Designing a minibinder for a Flavobacterium T9SS type A sorting domain

The surface the binder covers is a patch of beta strands and adjoining loops on a T9SS type A sorting domain-containing protein from Flavobacterium. The binder has 67 residues and two helices. All structures and effects on binding here are computed, and none has been tested experimentally.

Target sequence: MWARNAIPRYRVRMNNINKEELITNPTSFSLYPNPAVTAVTLSYSLELEGATLEIYDLTGRNITKKALSSADKEVTLSIDSYPAGMYMLVVKQADAMLWQHKLIIK

Starting binder: SSSSSSIEDIMEGFMDEFQRRLTAYLKRKAENSGSEESESEEDEEIEEKFFREMRKLYRRFLKALKS

Predicted starting complex, target first:
Amino acid sequence: MWARNAIPRYRVRMNNINKEELITNPTSFSLYPNPAVTAVTLSYSLELEGATLEIYDLTGRNITKKALSSADKEVTLSIDSYPAGMYMLVVKQADAMLWQHKLIIK
Amino acid sequence: SSSSSSIEDIMEGFMDEFQRRLTAYLKRKAENSGSEESESEEDEEIEEKFFREMRKLYRRFLKALKS
């Protein structure tokens, strides 16, 4: 009979039990080049589908929305047609905000 | 005189406030989407308020750059 309340706290060998913490923090993002001229690349690591990349201009308008695949590790956007200036890049998933970063376009 | 009003300080302050307001707007939109009836009158009011506040912020930013 297995009593679910009997968890002995042995000396923690910590084989690999930290996996559940990794689920809360497996995502990473980097954006380059910044400043950007003709294209910008977001390098990322996602575990789930449903993430989107969005770029906002200084008036708050969403000018770019692109789905991110968890099977990929980066996405490159052409910004050749965007006016030079400052923008805010946002990554969202399931309506949760994962990441924000300033983007400078020259 | 106060050199703390340099262009770099003005831009940093604007971007910090912009990021704060954008974050709050996106969070509020996400909460309303969870209420099932997205694109309601409440969503329109939240969006209108956001754009009004962003226009005010942008205008202050331009004014600061002039001085």

Each round makes one or two replacements in the parent sequence, meaning the best binder so far. The first parent is the starting binder, which has no reliable modeled position on the target.

Where does Phe14Asn stand relative to the parent sequence in predicted binding? Behind it. The first helix trades an aromatic ring for a polar amide that favors helices less. Neither version docks convincingly, so contacts cannot explain the loss.

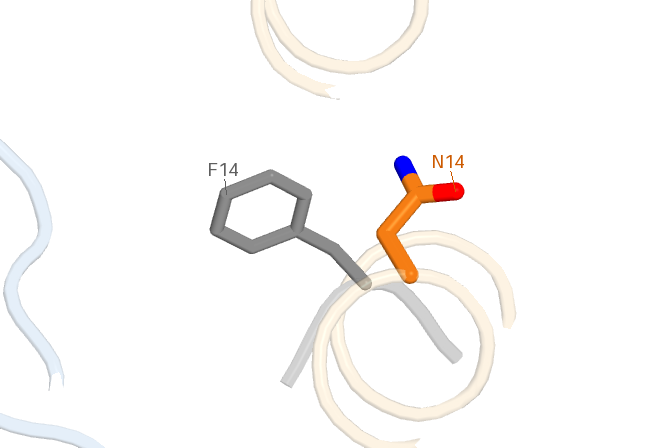
Phe14Asn, with the old binder overlaid on the new pose, the old side chain gray and the new one orange; target residues, otherwise blue, are too distant to appear. Throughout, dashed lines are the polar contacts of just the one model drawn; the discussion ignores those that don't recur across predictions.

How does Gln19Tyr with Leu26Lys compare with the parent in predicted affinity? It falls short. The first helix gains a ring and swaps a hydrophobic side chain for a charged one. Docking stays uncertain, and the two effects cannot be separated.

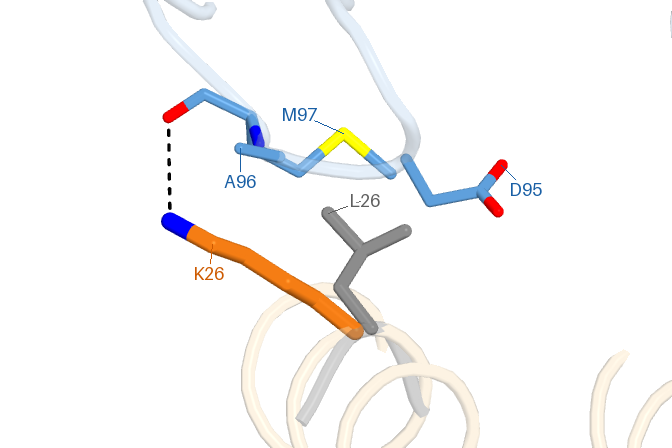
Leu26Lys, old binder overlaid on the new pose, with target Asp95, Ala96 and Met97.

Does Leu26Arg sacrifice binding strength? Yes, in the prediction it does. A positive charge at binder position 26 now fares worse on its own. Leucine's hydrophobic character may matter, though no dependable pose shows why.

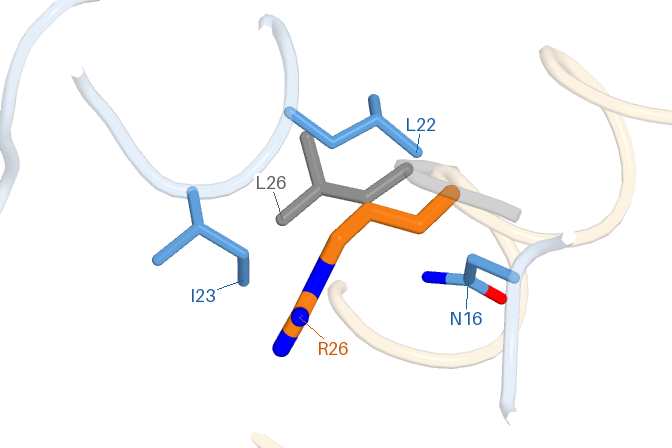
Leu26Arg, old binder overlaid on the new pose, with target Asn16, Leu22 and Ile23.

Should Met15His with Thr23Trp be considered a gain-of-binding variant? No, it is predicted to lose binding. Both replacements put rigid rings on the first helix, and the binder still finds no clear position.

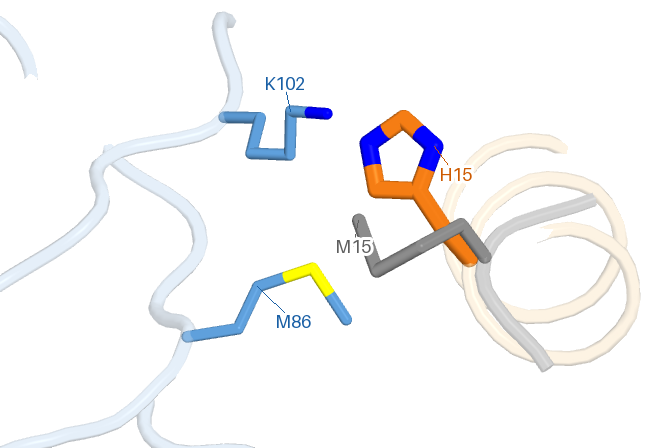
Met15His, old binder overlaid on the new pose, with target Met86 and Lys102.

Is Leu22Val something I'd regret ordering? Probably, since modeled binding gets worse. Valine is shorter and less suited to a helix, but with docking unresolved, either explanation is a guess.

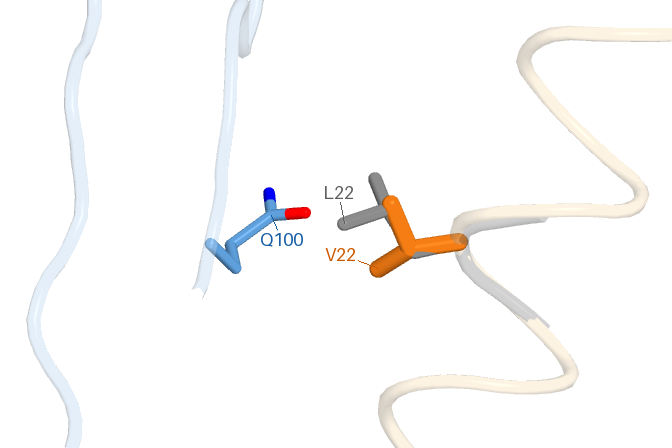
Leu22Val, old binder overlaid on the new pose, with target Gln100.

Where does Leu26Thr with Tyr58Phe stand in predicted binding? Behind the parent. The first helix takes a small polar residue and the second loses a hydroxyl, with no trustworthy contacts to interpret. The starting binder remains the parent sequence.

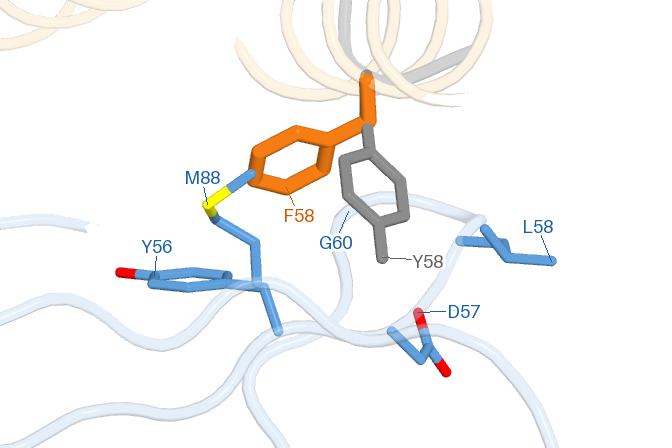
Tyr58Phe, old binder overlaid on the new pose, with target Tyr56, Asp57, Leu58, Gly60 and Met88.

How does Phe51Leu compare with the parent in predicted affinity? It outperforms it by a wide margin. The binder now has a well-defined pose, with Leu51 on its second helix resting against target Gly60 and Arg61. Glycine has no side chain, so a neighbor comes close to the backbone there, and leucine may fit where a rigid ring cannot. Phe51Leu is carried forward.

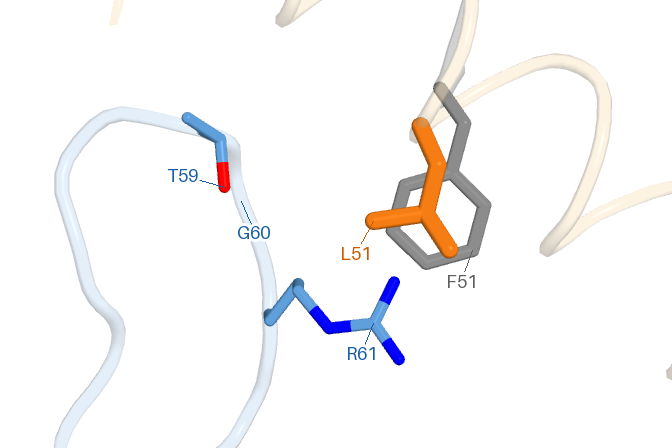
Phe51Leu with target Thr59, Gly60 and Arg61.

Does Phe14Ile sacrifice binding strength? No, predicted strength improves. Isoleucine touches target Leu58, as phenylalanine did, but its neighbors shift. Binder Asp16 forms a salt bridge with target Lys102, binder Phe18 reaches target Tyr87, and binder Thr23 meets target Met97. Meanwhile binder Met11, Met15 and Phe18 lose touch with target Met86, Leu58 and Gly60, respectively. The smaller hydrophobic residue may let the first helix seat better, and it joins the parent sequence.

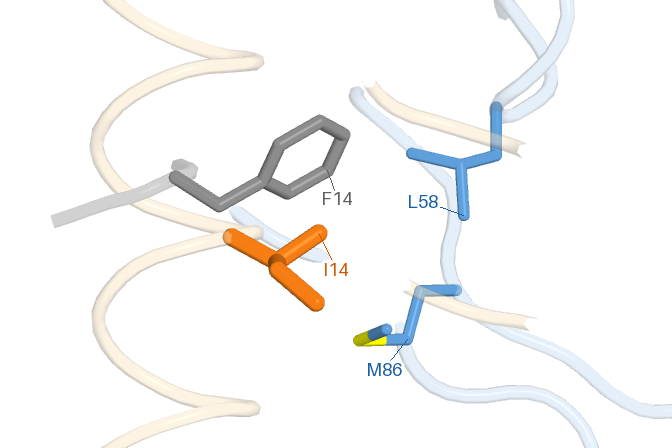
Phe14Ile with target Leu58 and Met86.

Should Ile7Leu be considered a gain-of-binding variant? No, it loses binding in the model. Neither side chain, early in the first helix, holds a lasting contact with the target. Binder Thr23 slips off target Met97, suggesting an indirect effect.

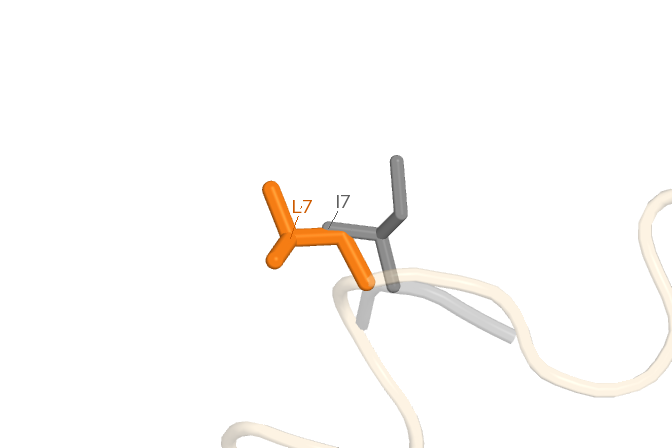
Ile7Leu, old binder overlaid on the new pose, with no target residue near enough to draw.

Is Met15Ala with Phe61Tyr something I'd regret ordering? No, it is predicted to improve binding. On the first helix, Ala15 keeps methionine's contact with target Met86 but gives up target Lys102. On the second, Tyr61 lies against target Leu58 and Met86, as phenylalanine did. Binder Phe18 gains target Met86, while the salt bridge from binder Asp16 disappears. Closer hydrophobic packing may outweigh that loss, though neither replacement can be credited alone. Both enter the parent sequence.

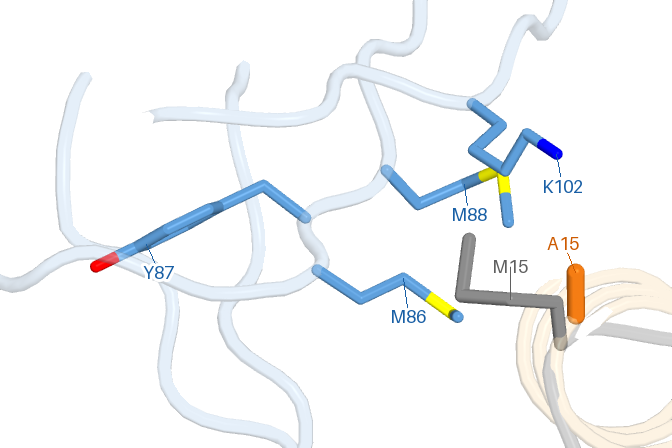
Met15Ala with target Met86, Tyr87, Met88 and Lys102.

Where does Ile10Thr with Tyr58Lys stand in predicted binding? Behind the parent. Binder position 10 has no regular target contact either way, and Lys58 meets target Leu58 and Thr59, as tyrosine did. Binder Tyr61 gains target Gly85, but binder Ile14 loses target Leu58. Poorer covering of that leucine is one possible cause, and a less stable helix at position 10 is another.

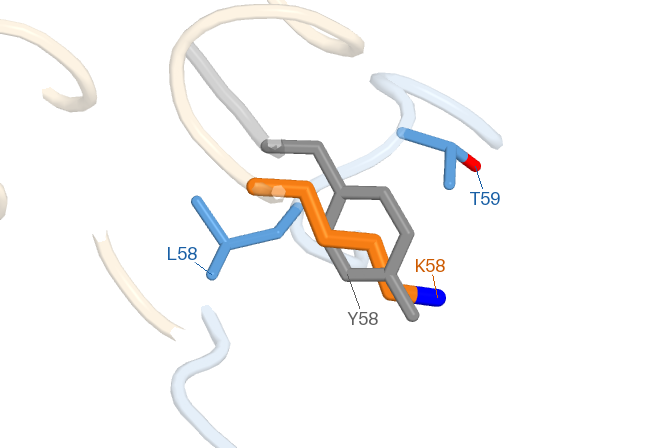
Tyr58Lys with target Leu58 and Thr59.

How does Met11Tyr with Ala15Lys compare with the parent in predicted affinity? It falls far short. In the parent, binder Met11 just grazes target Met86 and Ala15 rests on it, whereas the variant no longer docks reliably. Tyrosine may crowd the site, or lysine may bring an unwelcome charge near target Lys102. Length alone is an unlikely problem at position 15, since methionine fitted earlier.

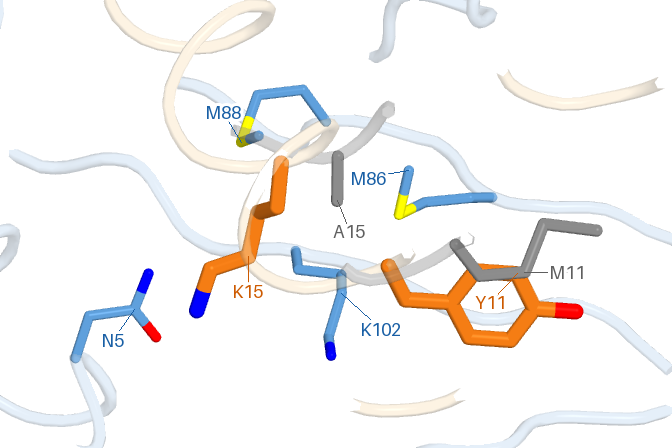
Ala15Lys and Met11Tyr with target Asn5, Met86, Met88 and Lys102.

Does Gln19Ala sacrifice binding strength? No, predicted strength is about preserved. Alanine on the first helix keeps glutamine's contact with target Met88 and drops the one with Gln100, which suggests the amide adds little. With no clear gain, the parent keeps Gln19.

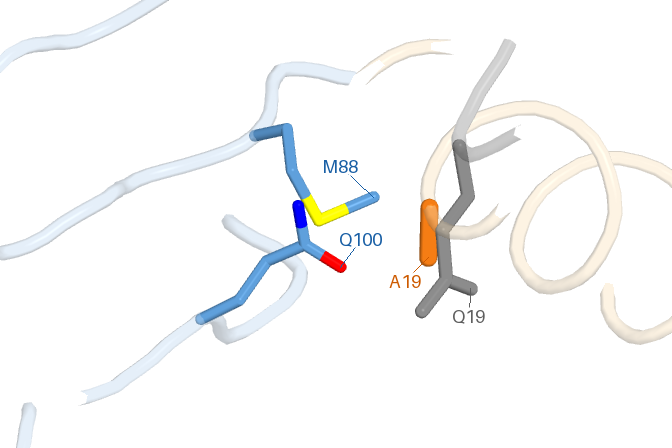
Gln19Ala with target Met88 and Gln100.

Should Phe18Ile with Lys27Met be considered a gain-of-binding variant? No, predicted binding drops sharply. In the parent, binder Phe18 spans target Tyr56, Asp57, Leu58, Met86, Tyr87 and Met88, while Lys27, farther along the first helix, has no persistent partner. The variant has no dependable pose. Losing the broad ring is the likelier cause, although the pairing leaves that unproven.

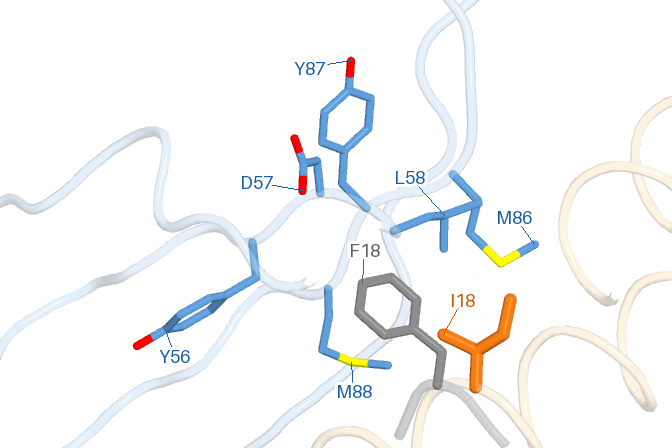
Phe18Ile with target Tyr56, Asp57, Leu58, Met86, Tyr87 and Met88.

Is Thr23Ala something I'd regret ordering? Not really, as modeled binding is about unchanged. Alanine still touches target Met97 but loses threonine's hydrogen bond to target Gln100. Binder Gln19 picks up a backbone hydrogen bond with Gln100, which may compensate. The parent keeps Thr23.

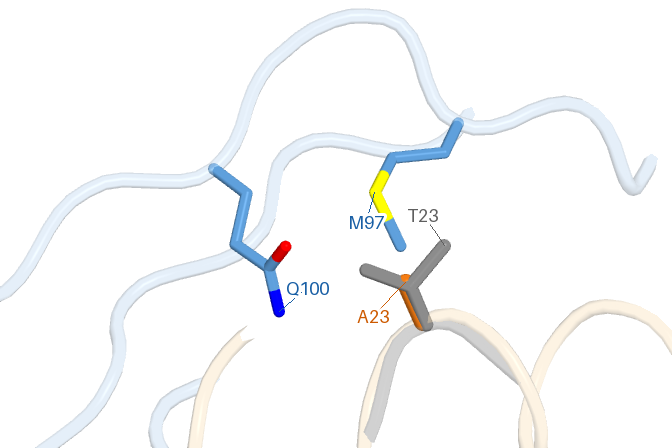
Thr23Ala with target Met97 and Gln100.

Where does Ile14Pro with Tyr61Leu stand in predicted binding? Far behind the parent. Binder Ile14 and Tyr61 both cover target Leu58 and Met86, from different helices, and the variant loses its defined pose. Proline may disrupt the first helix and leucine may cover less than a ring, so either could be responsible.

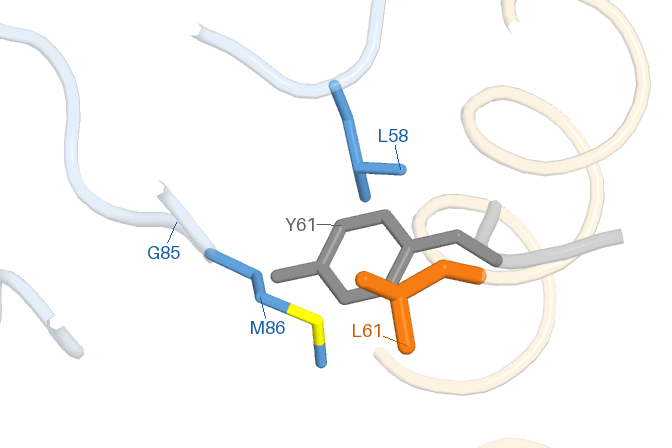
Tyr61Leu, variant overlaid on the earlier design's pose, with target Leu58, Gly85 and Met86.

How does Ser6Glu compare with the parent in predicted affinity? It matches it closely. This position lies in the binder's opening loop, where neither residue stays in touch with the target, so the charge probably has little to act on. The parent keeps Ser6.

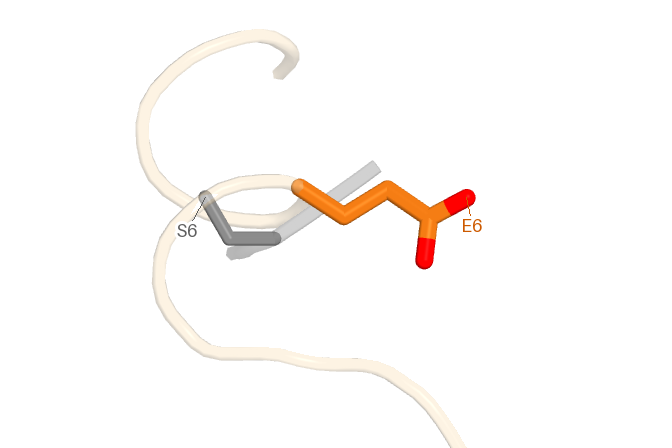
Ser6Glu, with no target residue near enough to draw.

The best design overall carries Phe51Leu, Phe14Ile, Met15Ala and Phe61Tyr. It is predicted to bind far better than the starting binder, with a confidently modeled interface.

Final binder: SSSSSSIEDIMEGIADEFQRRLTAYLKRKAENSGSEESESEEDEEIEEKFLREMRKLYRRYLKALKS

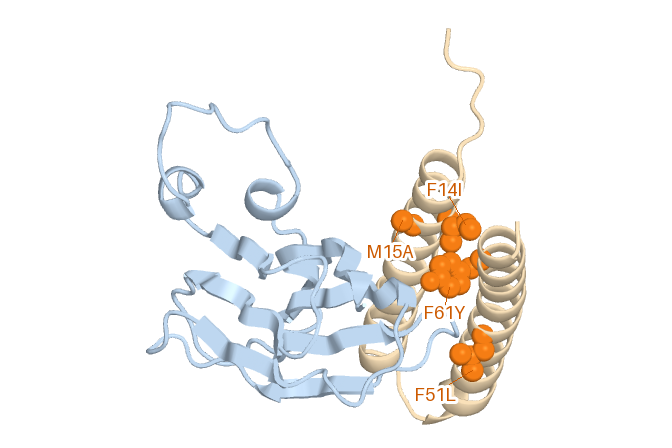
The whole final complex, with the target pale blue, the binder pale orange and side chains that differ from the start as orange spheres.

The predictions favor a mostly hydrophobic binder face centered on target Leu58, Met86 and Met88. On the first helix, they favor an aromatic ring at binder position 18, isoleucine over phenylalanine at 14 and, tentatively, alanine at 15. Binder Leu22 and Leu26 extend the face over target Tyr56, with Leu22 also touching Met88 and Leu26 reaching Val90 and Met97, so both seem worth keeping as leucine.

On the second helix, the clearest predicted preference is leucine over phenylalanine at binder position 51, against target Gly60. Binder Phe50, Met54, Leu57 and Tyr58 line the same target loop, from Leu58 to Gly60, and an aromatic residue at binder position 61 bridges target Leu58 and Met86.

Polar contacts appear to matter less, since binder positions 19 and 23 each accept alanine and the Asp16 salt bridge vanishes in a design predicted to improve. The models argue against positive charge at binder position 26. On the weaker evidence of paired replacements, they also discourage lysine at 15 or 58, tyrosine at 11, proline at 14, and giving up the rings at 18 and 61.